Substitutions in a minibinder directed at HupD

The surface covered by the binder lay on helices of the bacterial hydrogenase expression/formation protein HupD and extended into the adjoining loops. It combined methionine, leucine, alanine and threonine side chains with several acidic ones. The starting design, a minibinder of 65 residues, met it with its first and third helices.

Target sequence: MCHFVGKKRLMRIMVLGIGNILMTDEGIGVRVVQELESRFRFPDSVEMVDGGTSGMELLEPMMDLDHLIVVDAVRSGDPAGTLIRLEDDEVPALFQTRLSPHQLGLSDVLATLKLAGGFPKHLVLLGCEPKSLETHMGLSDAVEAQVEPLIDAALKELSAIGVTPLSGMA

Starting binder sequence: SREAMRARRRDIFLRLLKRVKSPKAKADWYREFVELRASPDGDNSDLYGAFILRLVKYIQANLNQ

A model of the two together, with the target as the first chain:
Amino acid sequence: MCHFVGKKRLMRIMVLGIGNILMTDEGIGVRVVQELESRFRFPDSVEMVDGGTSGMELLEPMMDLDHLIVVDAVRSGDPAGTLIRLEDDEVPALFQTRLSPHQLGLSDVLATLKLAGGFPKHLVLLGCEPKSLETHMGLSDAVEAQVEPLIDAALKELSAIGVTPLSGMA
Amino acid sequence: SREAMRARRRDIFLRLLKRVKSPKAKADWYREFVELRASPDGDNSDLYGAFILRLVKYIQANLNQ
């Protein structure tokens, strides 16, 4: 959806956390978005979305975004807690080589949007290497330590596109 | 709203349908979309998502030919 504020077109920006919070570190993306929503208020141009393990349900809200910031657990073979930033075509390329069940759903949505002409104009993935994916609520110590850095990284991405919190504790 | 969701779903479908080259296939996909929307489960997100994925797979398969 496109909003206007005064006489200017409002950008459509989404910060999307994905992953299964019942699978230890797979919940990092959702945790970061929940923290962002609880700590800050953002302009109407920004939508904070707890995507959980949603698949094609995300298709409609993700259509024609100007900016998409995804936060997720990413296995790349690095030590647990390692942060990675991928952008634009790097993100679909990653999904071709390594997918969890919830990333498969997101991969399908992105491919659909690309064919339909509704792919985000700018896409960033903020990833964190997981330590544990066992069935357990809560993050491992290594990944818990990255919650604040990931919140800061998401805020930095928003700042780079002209978005700052309206009011908040940060 | 239900009305807004249905409009967005139709827009997505029609954008994808433009990628279907065969007039027969285009008509077949359009008919199936209309039938899905008219069914008792027409607003079910899983059914819509599965339908769209089938269409995407069809389009991808024909892009390689």

Every structure and every judgment of binding came from prediction, and none from measurement. Each variant was made from the best binder so far, the incumbent, and compared with it. Substitutions were carried forward only where stated.

The first variant changed leucine 16 to lysine in helix 1, where the leucine rested against target Leu115 and Ala116. Introduced into the incumbent, it produced a large loss in predicted binding. The binder could no longer be placed reliably, probably because a charge had entered a nonpolar contact.

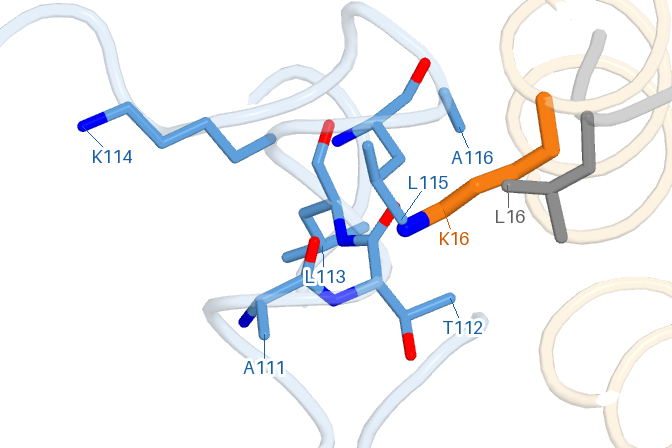
Leucine 16 (gray) to lysine (orange), overlaid on the earlier pose, with target residues Ala111 to Ala116 in blue. Throughout, dashed lines are the polar contacts of just the one model drawn; some don't hold up in repeat predictions, and the text doesn't count them.

Aspartate 28 to glutamate altered a helix 2 residue with no stable target contact. The computed verdict was neutral for binding. Glutamate found no partner either, so its extra length presumably mattered little.

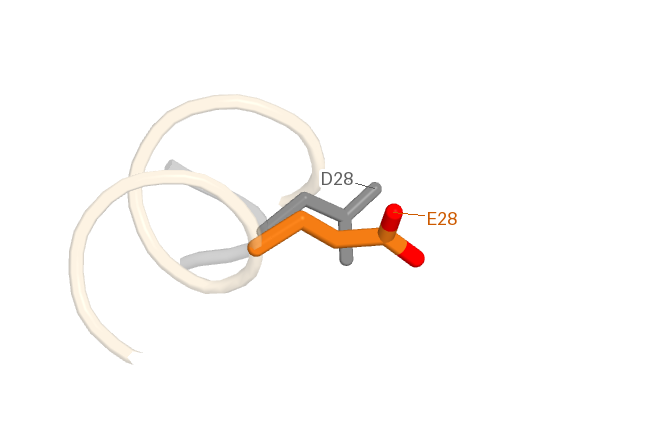
Aspartate 28 to glutamate, with no target residue near enough to draw.

Leucine 16 to arginine again replaced the side chain lying on target Leu115 and Ala116. In this binder, it sharply reduced predicted binding. No dependable pose emerged, suggesting that arginine's aliphatic stem could not offset the cost of burying its charge.

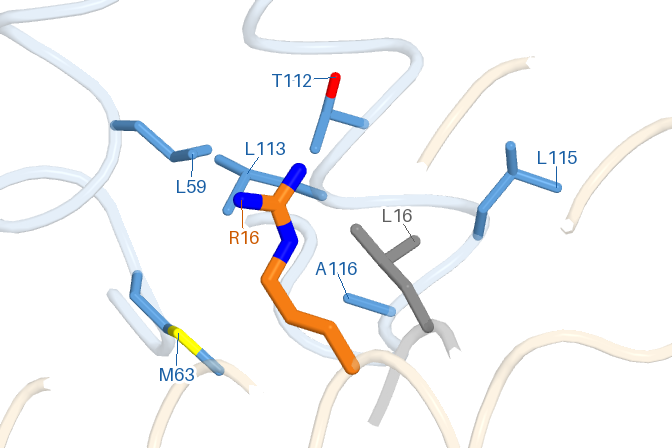
Leucine 16 to arginine, overlaid on the earlier pose, near target Thr112, Leu115 and Ala116.

Isoleucine 12 to methionine was paired with glutamine 60 to phenylalanine. The isoleucine had contacted target Leu59, Glu60 and Met63, while the glutamine grazed target Ala111 and Leu115. The variant behaved as a compromised binder in the model. Met12 exchanged target Glu60 for Ala116, and Phe60 settled on target Leu115. The salt bridge to target Glu60 passed from binder Arg9 to Arg8, which also approached target Arg12, and binder Leu53 and Val56 lost contacts. This rearrangement may have been costly, but neither substitution could be singled out.

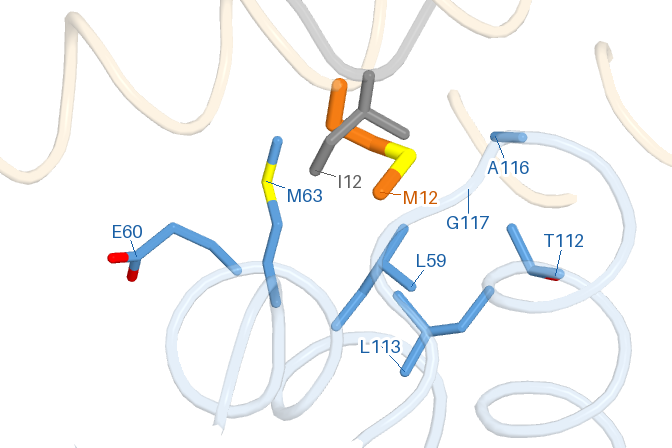
Isoleucine 12 to methionine, near target Leu59, Glu60, Met63 and Ala116.

Another variant combined arginine 15 to glutamate, leucine 53 to glycine and glutamine 60 to phenylalanine. Arg15 had lain on target Met63 and Ala116 and paired with Asp64, Leu53 had met target Met56 and Asp108, and Gln60 had been peripheral. Together the substitutions produced a loss in predicted binding. The pose was uncertain, although repulsion from target Asp64 and lost packing were both plausible causes.

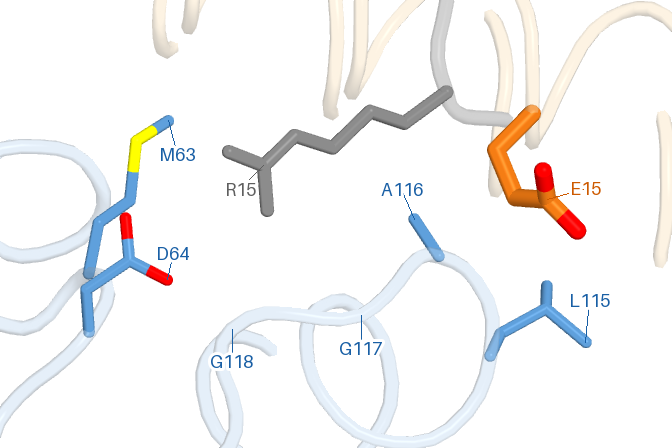
Arginine 15 to glutamate, near target Met63, Asp64 and Ala116.

Serine 45 to alanine, valine 56 to isoleucine and glutamine 60 to methionine all fell in helix 3. Only the valine had been closely engaged, with target Thr112 and Leu115; the serine just reached target Glu57. The change was computed to be destabilizing for binding. Without a trustworthy pose, the cause could not be traced.

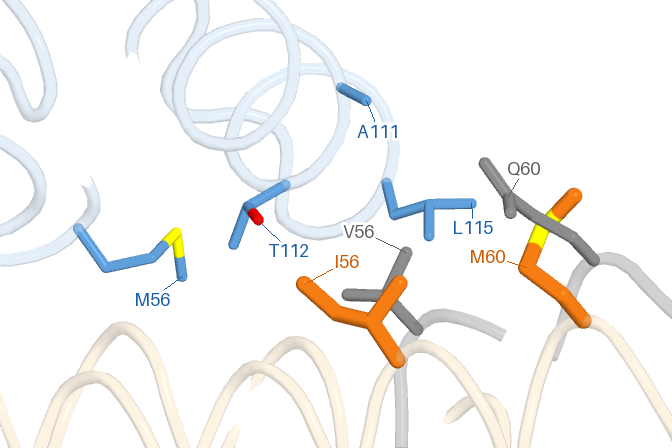
Valine 56 to isoleucine and glutamine 60 to methionine, near target Met56, Ala111, Thr112 and Leu115.

Tyrosine 48 to phenylalanine removed the hydroxyl from a ring that skimmed target Leu59 and Glu60. It did not appreciably alter predicted binding. Phe48 still brushed target Leu59, and the hydroxyl appeared dispensable.

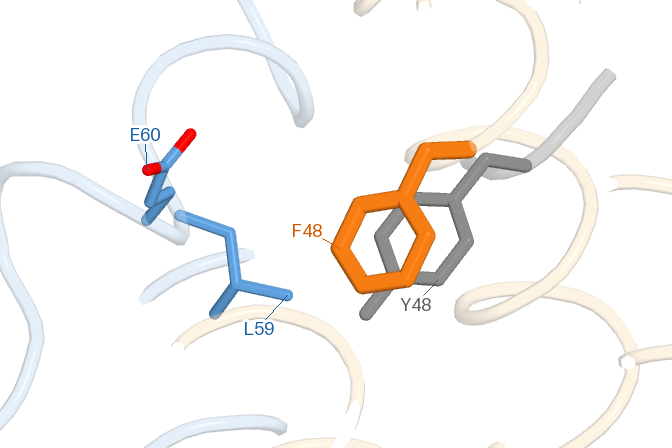
Tyrosine 48 to phenylalanine, beside target Leu59 and Glu60.

Leucine 53 to arginine, valine 56 to serine and leucine 63 to phenylalanine replaced two side chains covering target Met56, Asp108, Thr112 and Leu115, and a loop residue grazing that same leucine. The variant was predicted to bind about as well as the incumbent. Arg53 kept its packing and, with binder Lys57, formed salt bridges to target Asp108. Ser56 hydrogen-bonded to target Thr112, while Phe63 had no lasting contact. Polar gains may have balanced nonpolar losses.

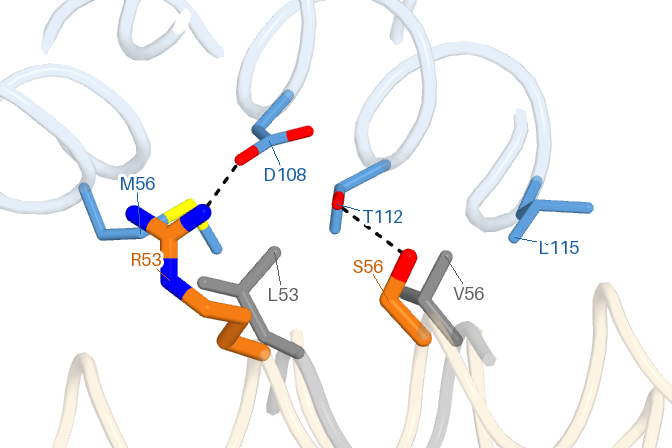
Leucine 53 to arginine and valine 56 to serine, near target Met56, Asp108, Thr112 and Leu115.

Leucine 53 to methionine, at the contact with target Met56 and Asp108, produced no net change in predicted binding. Methionine kept both partners, as might be expected of a flexible nonpolar residue of similar size.

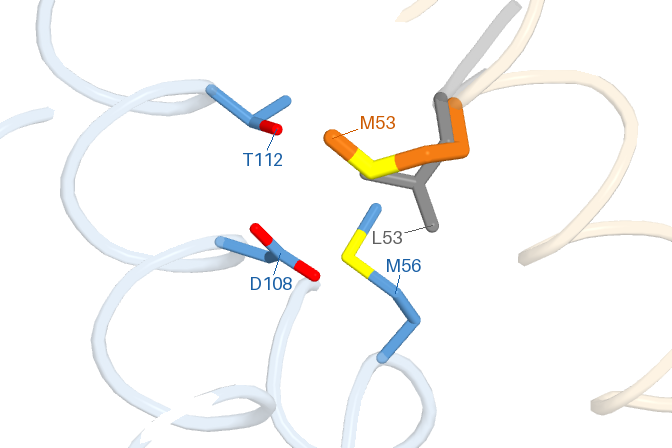
Leucine 53 to methionine, near target Met56, Asp108 and Thr112.

Valine 56 to isoleucine, now alone, enlarged the side chain against target Thr112 and Leu115. The modelled effect on binding was destabilizing. The partners were unchanged and did not explain the loss, though the added carbon may have crowded the site.

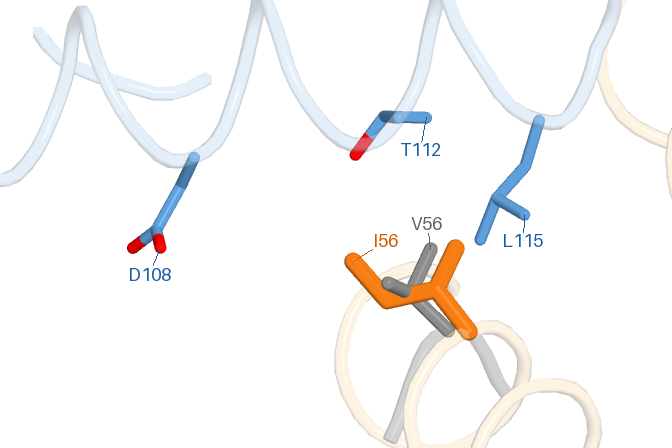
Valine 56 to isoleucine, near target Asp108, Thr112 and Leu115.

Methionine 5 to histidine and glycine 49 to tyrosine changed residues that scarcely reached target Glu60 and Met56, respectively. In this binder, the pair greatly boosted predicted binding, and both were carried forward. His5 stayed marginal, whereas Tyr49 lay across target Met56, Glu57, Leu59 and Glu60 and hydrogen-bonded to the last. Binder Leu16 also gained target Thr112. The ring probably filled space left vacant by glycine, although it was not introduced alone.

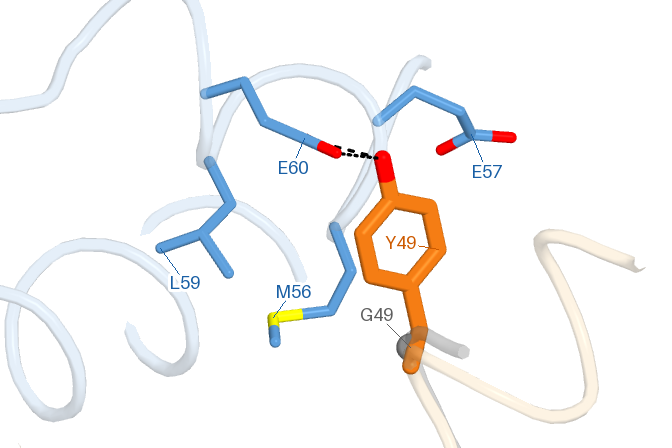
Glycine 49 to tyrosine, near target Met56, Glu57, Leu59 and Glu60.

Leucine 16 to phenylalanine came with lysine 57 to histidine. The leucine had sat against target Thr112, Leu115 and Ala116, while the lysine had no regular partner. The variant behaved as a severely compromised binder in the prediction and could not be placed with confidence. Given the earlier results at position 16, a ring too bulky for a leucine-sized site seemed the likelier cause.

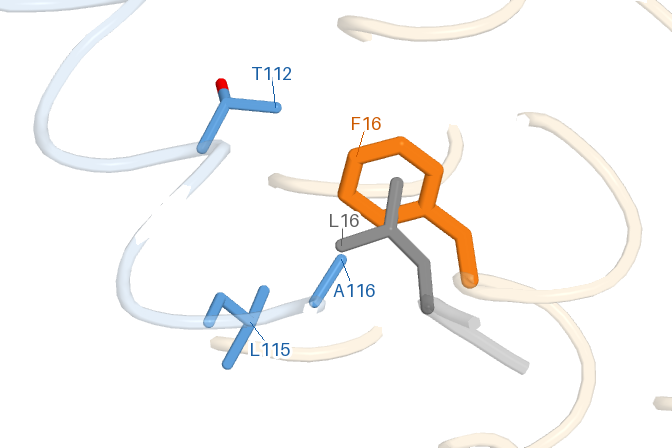
Leucine 16 to phenylalanine, near target Thr112, Leu115 and Ala116.

Arginine 19 to glutamine shortened a residue that leaned on target Leu115 and hydrogen-bonded to its backbone. Introduced into the incumbent, it left predicted binding about level. Glutamine lost the packing but retained the hydrogen bond, so the charge seemed unnecessary.

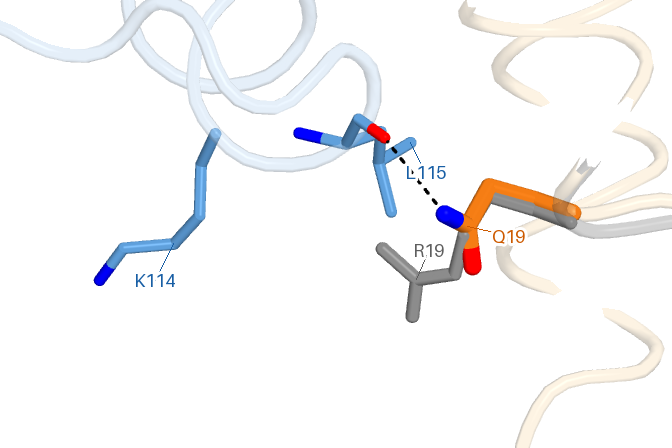
Arginine 19 to glutamine, beside target Lys114 and Leu115.

Leucine 63 to methionine altered the binder loop where it grazed target Leu115. The computed verdict was neutral. The methionine touched that residue just as lightly, probably too little to matter.

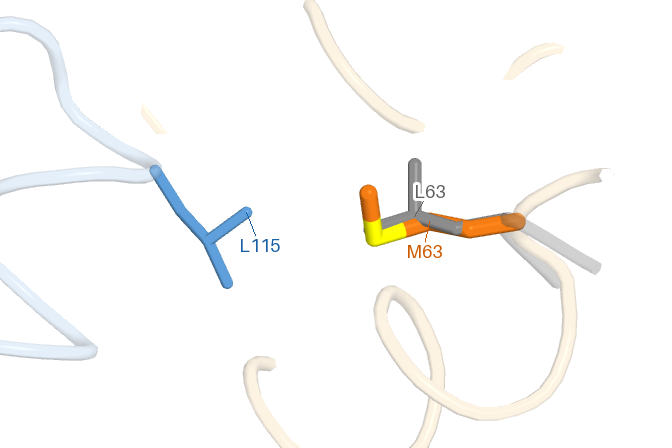
Leucine 63 to methionine, beside target Leu115.

Arginine 9 to lysine and arginine 15 to tyrosine replaced the salt-bridge partners of target Glu60 and Asp64, respectively. The pair greatly reduced predicted binding. Lys9 preserved its bridge, but Tyr15 kept only target Ala116, losing Met63 and Asp64. This implicated position 15 without isolating it.

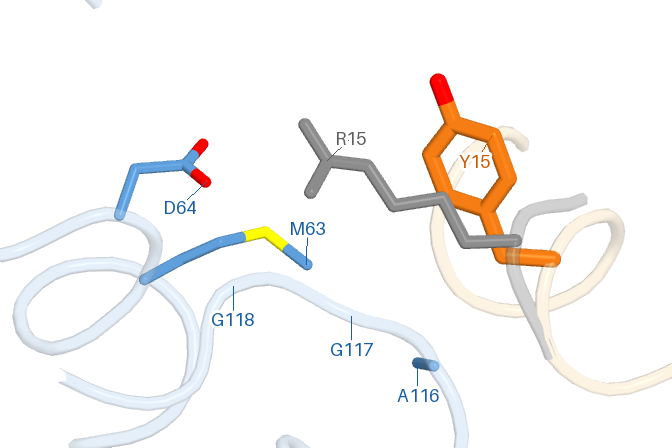
Arginine 15 to tyrosine, near target Met63, Asp64 and Ala116.

Isoleucine 52 to asparagine accompanied glutamine 60 to tryptophan. The isoleucine had pressed on target Met56, and the glutamine had skimmed target Ala111 and Leu115. The variant was modelled as a much poorer binder. Trp60 lay on target Leu115, but Asn52 made only glancing contacts, and binder Arg15 lost its salt bridge. Either the polar residue or the bulky ring could have unsettled the fit.

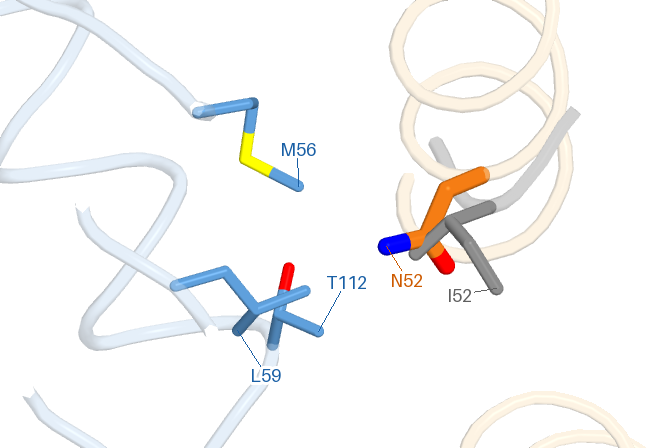
Isoleucine 52 to asparagine, near target Met56, Leu59 and Thr112.

Histidine 5 to arginine, lysine 57 to arginine and leucine 63 to methionine came together. His5 and Leu63 had brushed target Glu60 and Leu115, respectively, and Lys57 had no consistent contact. The substitutions produced a gain in predicted binding, and all three entered the incumbent. Both light contacts persisted, and Arg57 just reached target Asp108. Such small changes explained little, though arginines near acidic residues may have added attraction.

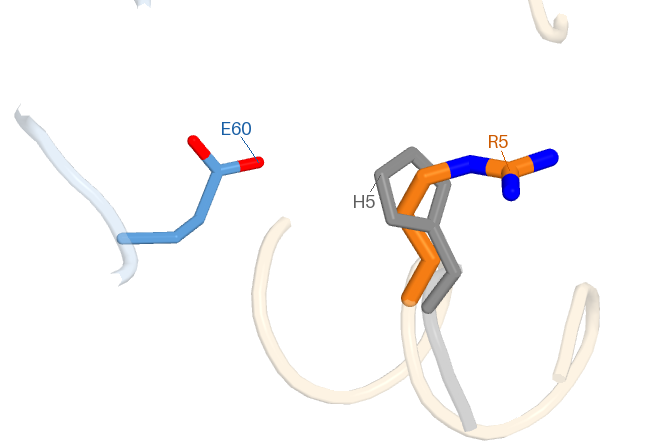
Histidine 5 to arginine, beside target Glu60.

Arginine 37 to glutamine removed a charge from helix 2, at a position without sustained target contact. It was computed to be stabilizing for binding and was retained. Gln37 likewise had no steady partner, so the contacts offered no explanation.

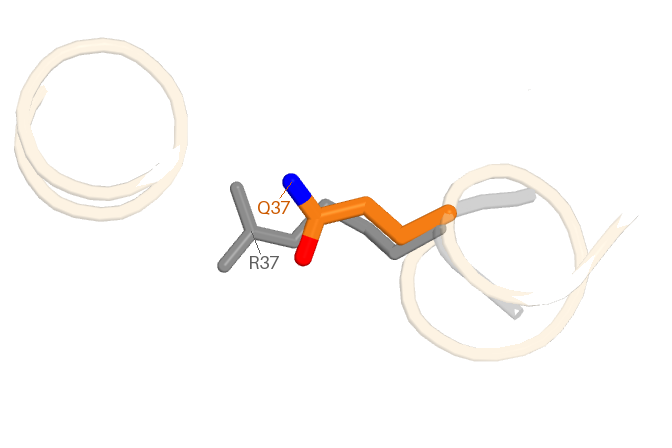
Arginine 37 to glutamine, with no target residue close enough to show.

Tyrosine 49 to lysine replaced the ring spanning target Met56, Glu57, Leu59 and Glu60. In this binder, it sharply reduced predicted binding. Lysine kept the first two partners but lost the others and the hydrogen bond. Even beside acidic residues, a positive charge apparently could not replace the ring and its hydroxyl.

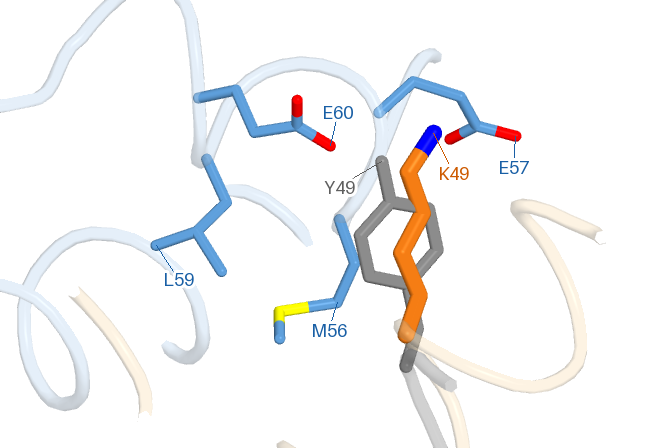
Tyrosine 49 to lysine, near target Met56, Glu57, Leu59 and Glu60.

The best design overall differed from the start by Arg5, Gln37, Tyr49, Arg57 and Met63. It was predicted to bind far better, and its interface was modelled with confidence.

Final binder sequence: SREARRARRRDIFLRLLKRVKSPKAKADWYREFVELQASPDGDNSDLYYAFILRLVRYIQANMNQ

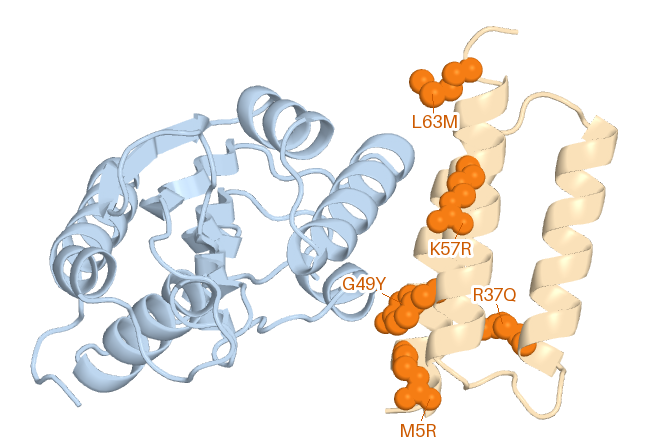
The final complex, with the target pale blue, the binder pale orange and side chains that differ from the start as orange spheres.

On binder helix 1, the predictions favored leucine at position 16 against target Thr112, Leu115 and Ala116, isoleucine at 12 against target Leu59, Glu60 and Met63, and basic residues at 9 and 15 opposite target Glu60 and Asp64. At binder position 19, either arginine or glutamine could bond to the target backbone. On helix 3, they favored tyrosine at 49, combining broad packing with a hydrogen bond to target Glu60, along with isoleucine at 52 and a small side chain at 56, while position 53 was more tolerant. They weighed against charge at binder position 16, lysine at 49 and isoleucine at 56. Less certainly, because the evidence came from combined substitutions, they also disfavored an aromatic ring at 16, a polar residue at 52 and the loss of Arg15.